Target, a coiled coil domain-containing protein from a Bacteroidales bacterium: MKKEDFRQKAHSVLDEIVDHIAEIEKKADKASDDMKKEYSKKLERLKEIKLDLTKKLEDYEGMTESRWDVVKDSFSEFMDRVNKAWHDSYNKASSAFKK

Starting design, a 65-residue minibinder: MSEEAKKIMEELLEDVDEKFESIVEEERKKGEEKGQGDLFEFMKEFLELLRELMKELIEIKAELS

The two are predicted to dock like this:
Amino acid sequence: MKKEDFRQKAHSVLDEIVDHIAEIEKKADKASDDMKKEYSKKLERLKEIKLDLTKKLEDYEGMTESRWDVVKDSFSEFMDRVNKAWHDSYNKASSAFKK
Amino acid sequence: MSEEAKKIMEELLEDVDEKFESIVEEERKKGEEKGQGDLFEFMKEFLELLRELMKELIEIKAELS
Repeated sequence: MKKEDFRQKAHSVLDEIVDHIAEIEKKADKASDDMKKEYSKKLERLKEIKLDLTKKLEDYEGMTESRWDVVKDSFSEFMDRVNKAWHDSYNKASSAFKK
Repeated sequence: MSEEAKKIMEELLEDVDEKFESIVEEERKKGEEKGQGDLFEFMKEFLELLRELMKELIEIKAELS
């Protein structure tokens, strides 16, 4: 797997996370004014974490091509486990709090 | 938030912690086997941010429920 292919896989996971955040932001925006105050701090926290994740992916992109050849399989397996863990957790939460 | 929603939330938060810690431990062992501790440190930091993010999402879903 080339470095570009892994980059696309990692960004696909991040795009999914961004979509899930946007979904929750929409629900929170439609909530009452009292609920909005309760959630605004958490929503800002989500935005901060999203930026930190983007930064971590950028730091990864600084990896040299020769080092990539050594680590590529480990990165691919890691991102698959991350994606599965994220999906499993999000689906459980969505099922538990259907609305 | 109701006490029922709080219990469910706390169970989901615990499940997230267990799930993500399992991945961290597996990647730690791989990093030791391959002599790539800096790769493991990157993976651990990435996972910890994702774990925090999922836990915040769960808390918001519970409060909106």

The site was a long, largely helical surface. Its middle was lined with nonpolar target residues, including I21, I24, L46, I49, L53, F78 and W86, and bordered by charged ones such as K42, R45, K56, R67, R81 and K92. The binder lay along it with two helices, the second providing most of the contact. All structures and outcomes here came from computation, and no affinity was measured. Each variant put one substitution into the working design, the best sequence up to that point, and was compared with it.

The first substitution, M43K in the binder's second helix, raised predicted affinity. The methionine had rested against the target's S74, F75 and F78. Lysine kept the contact with F78, gave up F75 and formed a hydrogen bond to S74. Its hydrocarbon stem can lie along an aromatic ring while its amino group reaches a hydroxyl, which may explain why it suited this partly polar spot. M43K was carried into the working design.

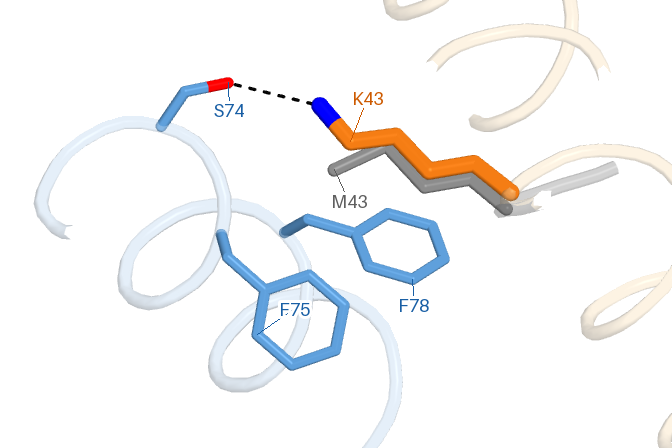
M43K beside the target's S74, F75 and F78, with the old side chain in gray, the new one in orange and target residues in blue. In every panel, a dashed line is a polar contact in that particular model; the description keeps to bonds found in a majority of the models.

D15E, in the first helix, left predicted affinity about the same. Aspartate had formed a salt bridge with the target's K92, and glutamate formed it too. A lysine is flexible enough that it could probably meet the carboxylate at either length. The working design kept D15.

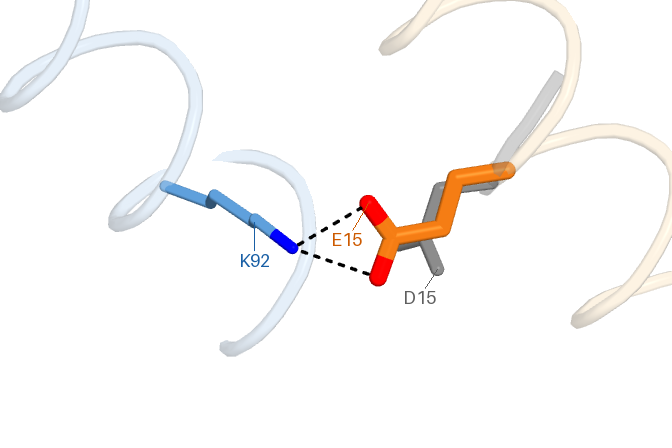
D15E and the target's K92.

With F20Q, also in the first helix, predicted affinity fell. The phenylalanine had only grazed the target's A85 and S89, and glutamine found no lasting partner. Such light contact hardly explains the loss. The ring may also have supported the binder's own fold, though that is an inference, and F20 stayed.

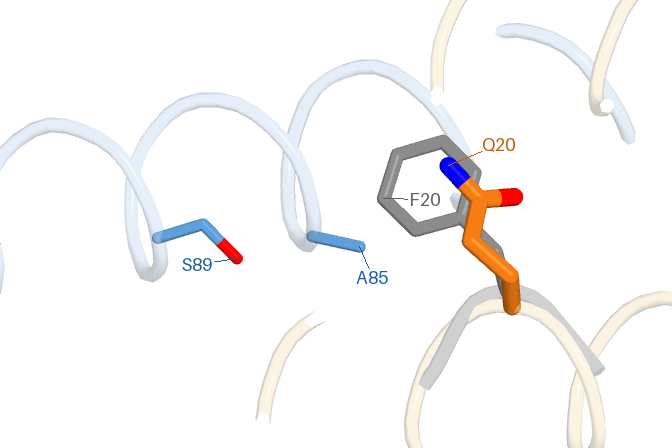
F20Q near A85 and S89 of the target.

E52P lowered predicted affinity. In the second helix, the glutamate had paired with the target's R45 and leaned against I49, whereas proline merely brushed R45. The binder's E56 picked up a salt bridge to R45, but its E59 lost one to the target's K42. Proline has no charge and no backbone amide hydrogen for helical bonding, so either the missing ion pair or a disturbed helix could have been responsible. The substitution was discarded.

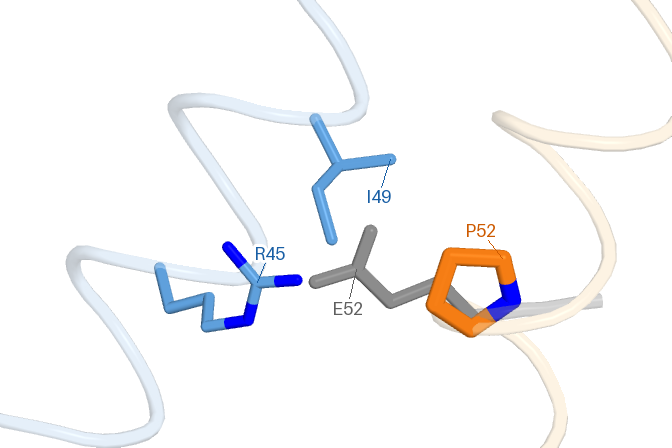
E52P with the target's R45 and I49.

Predicted affinity dropped with L39A, near the start of the second helix. Leucine had reached the target's V71. Alanine touched F75 instead, as did the binder's K43, but the contact with V71 was gone. A methyl group probably covered too little of this nonpolar patch, and the leucine was retained.

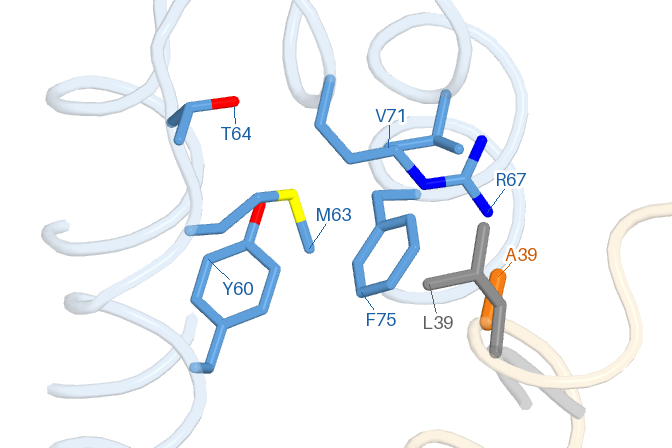
L39A among the target's Y60, M63, T64, R67, V71 and F75.

K61M, toward the far end of the same helix, brought a rise in predicted affinity. The lysine had lain against the target's Y90, A93 and F97, all of which offer nonpolar surface. Methionine preserved these contacts and added the target's I24. Elsewhere, the binder's L57 moved from the target's H20 to I21 and I24, and its L50 gained V82. An uncharged chain of similar length probably fitted these surroundings without the cost of drawing a charge away from water. Position 43 had benefited from the reverse exchange, which shows how much the local setting matters. K61M joined M43K in the working design.

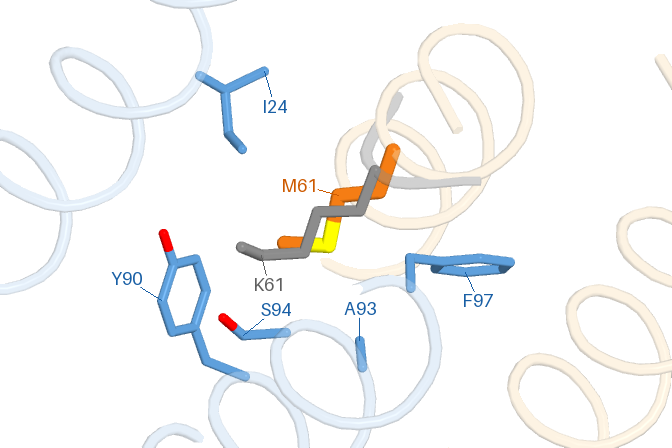
K61M and the target's I24, Y90, A93, S94 and F97.

S22K made no appreciable difference to predicted affinity. This first-helix serine had been at the very edge of contact with the target's R81, and lysine made no persistent contact at all. The longer side chain presumably pointed into solvent, where its charge mattered little. S22 remained.

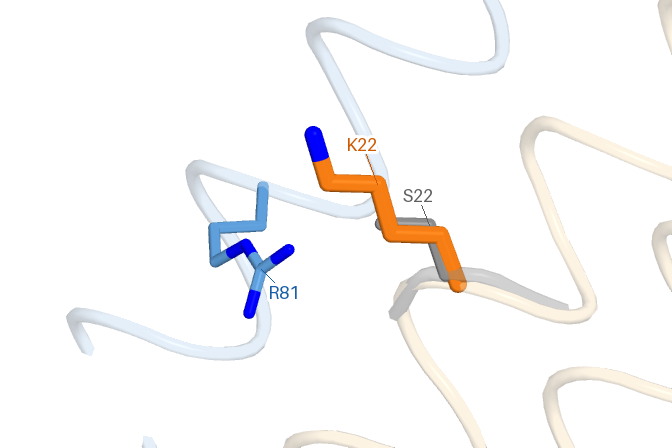
S22K near R81 of the target.

On making F42L in the second helix, predicted affinity fell sharply. Phenylalanine had sat against the target's Y60, and so did leucine. The binder's L49 lost touch with the target's K56, while its L47 and L50 gained the target's V82 and I17, respectively. These shifts do not readily account for so large a drop. One possibility is that a broad, flat ring fitted against the tyrosine in a way a smaller, branched side chain could not. The working design kept F42.

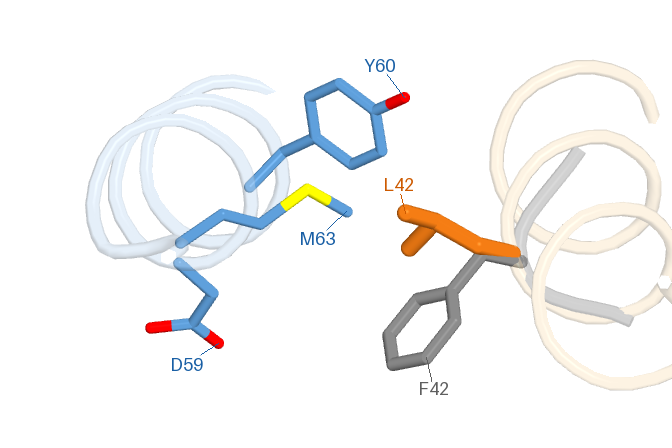
F42L beside the target's D59, Y60 and M63.

L57A left predicted affinity essentially unchanged. The binder's leucine, in the second helix, had nestled among the target's I21, I24, L46 and W86, while alanine only skimmed I21, I24 and L46. Removing so much nonpolar contact would usually carry a cost, and the contacts do not explain why none appeared. With no gain either, the substitution was not adopted.

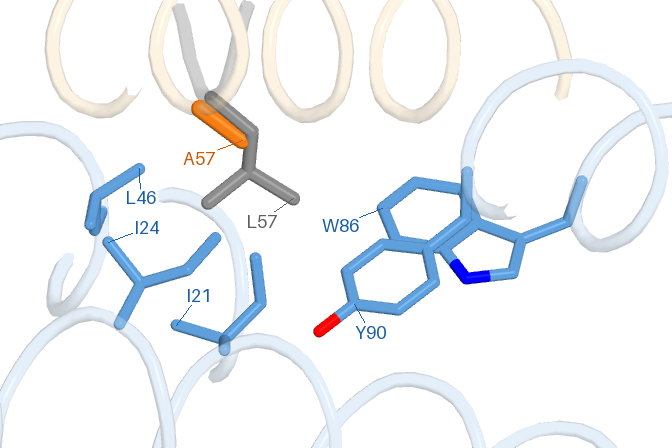
L57A surrounded by the target's I21, I24, L46, W86 and Y90.

Near the binder's C-terminus, E63D had little effect on predicted affinity. Glutamate had lain against the target's Y39. Aspartate held that contact and added a hydrogen bond to Y39 involving the backbone, but it also put its negative charge close to the target's E38. The bond and the repulsion may have offset each other, or both may have been minor. E63 was left in place.

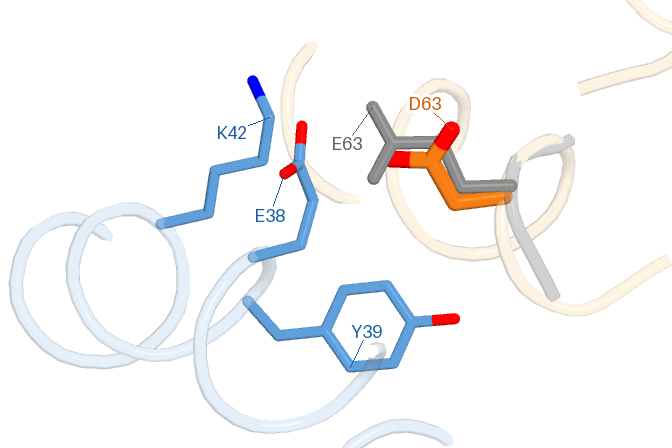
E63D with E38, Y39 and K42 of the target.

Predicted affinity held steady with E45Q. This second-helix glutamate had rested along the target's K56 and formed a salt bridge with it, and glutamine replaced those interactions with a hydrogen bond. Water weakens ion pairs at the edge of an interface, so a neutral polar partner may have served about as well. The working design retained E45.

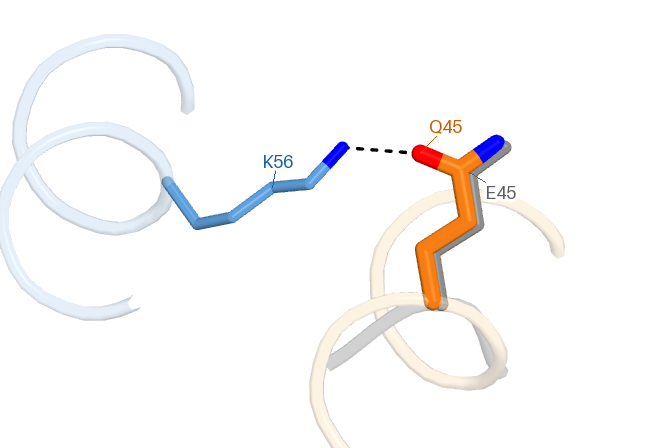
E45Q and the target's K56.

L49N, in the middle of the second helix, caused predicted affinity to fall. Leucine had spanned the target's I49, D52, L53 and K56, but asparagine reached only I49. The loss spread to other binder residues, with F42 leaving the target's Y60 and L50 leaving the target's L53, although L50 gained I17. A short side chain ending in a polar amide probably offered too little hydrocarbon to cover this stretch. The variant was set aside.

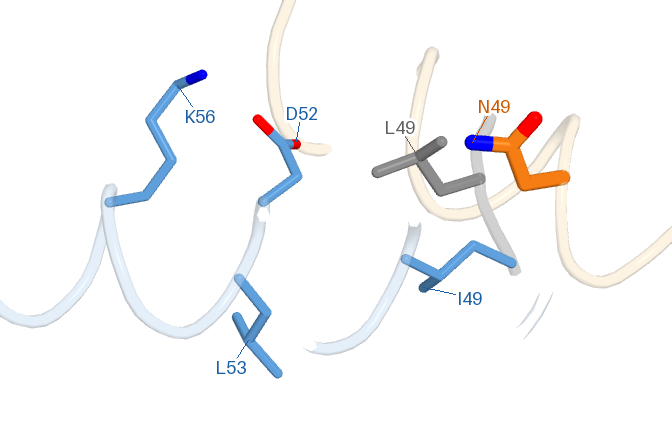
L49N facing the target's I49, D52, L53 and K56.

After L53S, one helical turn further on, predicted affinity was about level. The binder's leucine had touched the target's I21, L46, I49 and W86, and serine kept only I49 and W86. The binder's E52 came to lie along the target's R45, but that is not an evident explanation for the tolerance. As at binder position 57, a residue that looked well embedded could be shrunk with little predicted effect. The leucine stayed.

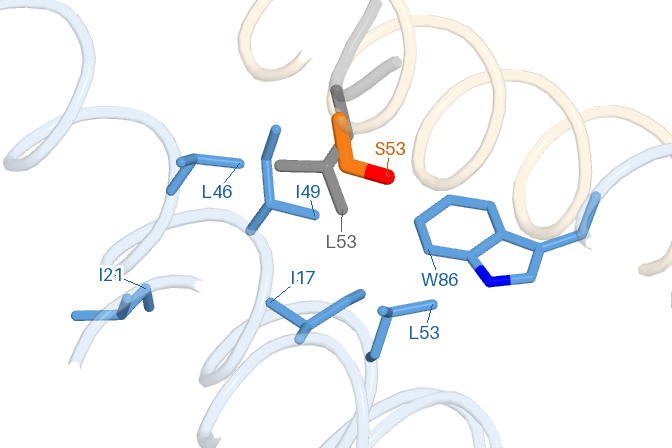
L53S in the binder, with the target's I17, I21, L46, I49, L53 and W86.

E63L produced no clear change in predicted affinity. Where glutamate had touched the target's Y39, leucine lay against E38, Y39 and K42. The wider contact involved charged residues, which may have offered little reward for a nonpolar group. With glutamate, aspartate and leucine all faring alike, this position near the end of the helix appeared permissive, and it remained E63.

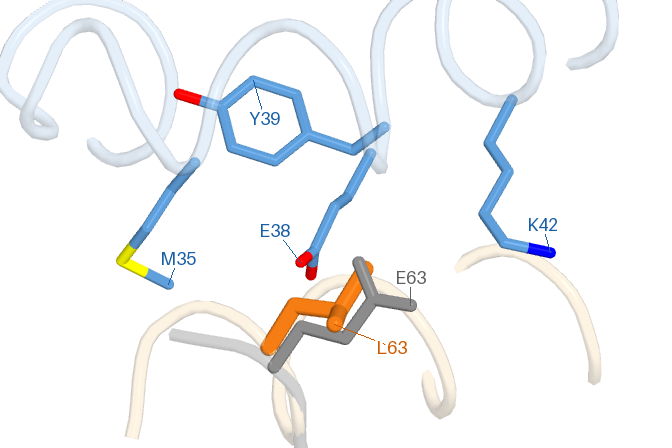
E63L near the target's M35, E38, Y39 and K42.

With L49R, predicted affinity stayed about where it was. Arginine maintained the leucine's contacts with the target's I49, L53 and K56 and formed a salt bridge with D52. It also brought a positive charge near the target's R45, and the binder's E56 and E59 lost their salt bridges to K42, with E56 turning to R45. Unlike asparagine, arginine has a long hydrocarbon stem that could probably stand in for leucine, while the electrostatic gains and losses may have balanced. The working design kept L49.

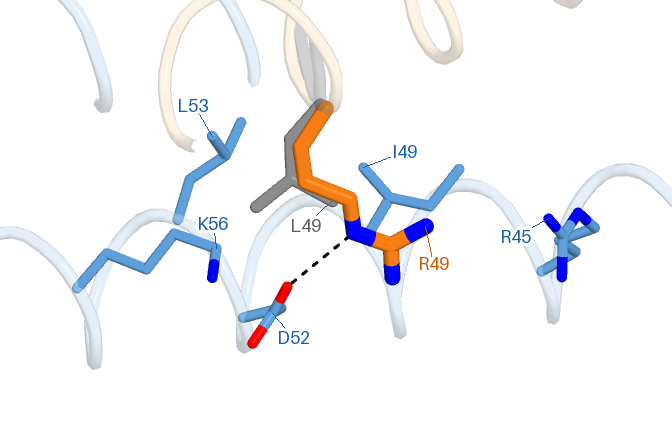
L49R among the target's R45, I49, D52, L53 and K56.

E59Q, late in the second helix, neither raised nor lowered predicted affinity noticeably. Glutamate had made a salt bridge with the target's K42, and glutamine lay against the same lysine and hydrogen-bonded to it. As at binder position 45, a polar contact seemed sufficient without the charge. The substitution was not carried forward.

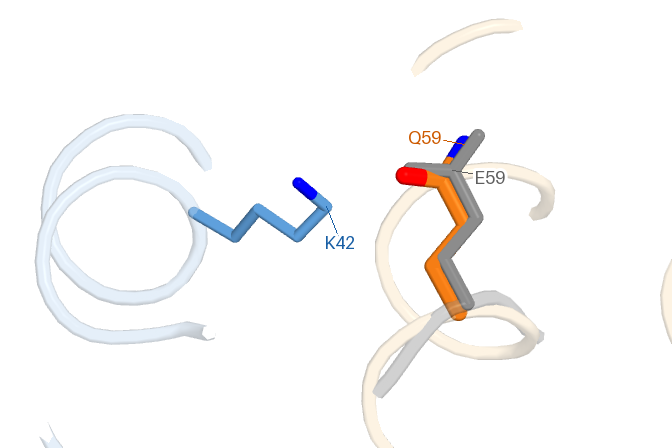
E59Q and K42 of the target.

D38K, at the beginning of the second helix, reduced predicted affinity. Aspartate had touched the target's M63 and formed a salt bridge with R67, while lysine engaged no target residue consistently. Reversing the charge removed an attraction and probably kept the side chain away from the arginine. D38 was retained.

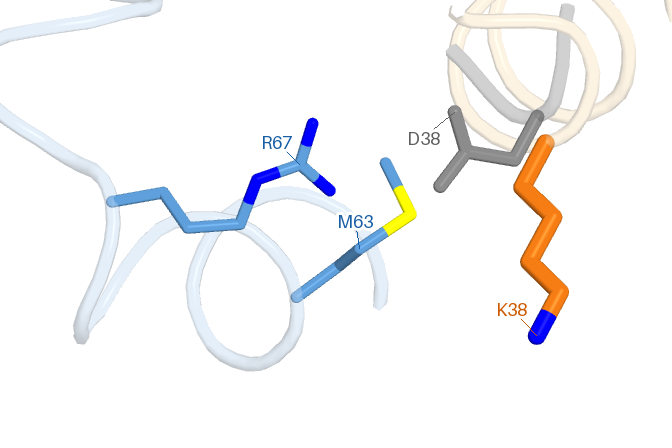
D38K with the target's M63 and R67.

The best design overall carried M43K and K61M. Its predicted affinity was far higher than that of the starting design, and its interface was modelled with confidence.

Final design: MSEEAKKIMEELLEDVDEKFESIVEEERKKGEEKGQGDLFEFKKEFLELLRELMKELIEIMAELS

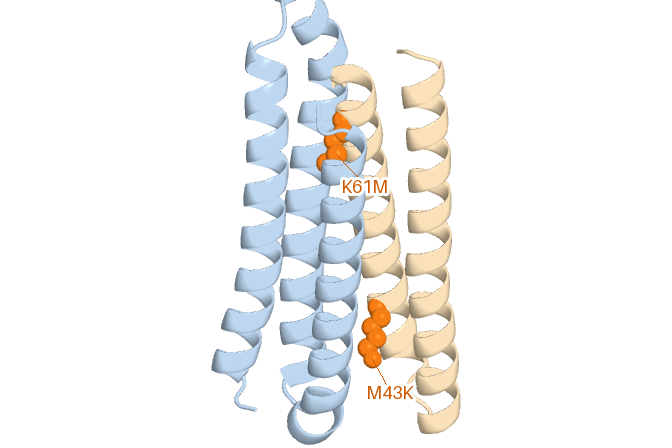
The whole final complex, with the target in pale blue, the binder in pale orange and the side chains that differ from the start as orange spheres.

Against this target, the predictions favored a second helix with well-matched side chains near both ends. At one end, they favored phenylalanine at binder position 42 against the target's Y60, the most sensitive choice tested, along with an acid at 38 for R67, leucine at 39 for V71, and lysine at 43 for S74 and F78. At the other, they favored methionine over lysine at 61, among the target's I24, Y90, A93 and F97. In between, position 49 appeared to need enough hydrocarbon to reach the target's L53 and K56, which leucine or arginine supplied. Glutamate at 52, opposite the target's R45, and phenylalanine at 20 in the first helix were each preferred to the one alternative tried.

The changes to avoid, according to the predictions, were a smaller side chain at 39 or 42, a positive charge at 38, a short polar residue at 49, proline at 52 and glutamine at 20. Binder positions 15, 22, 45, 59 and 63 accepted the alternatives tried without gain. Even the leucines at 53 and 57, which faced the target's nonpolar middle, could be shrunk one at a time, so extensive modelled contact did not by itself mean that predicted affinity depended on a residue.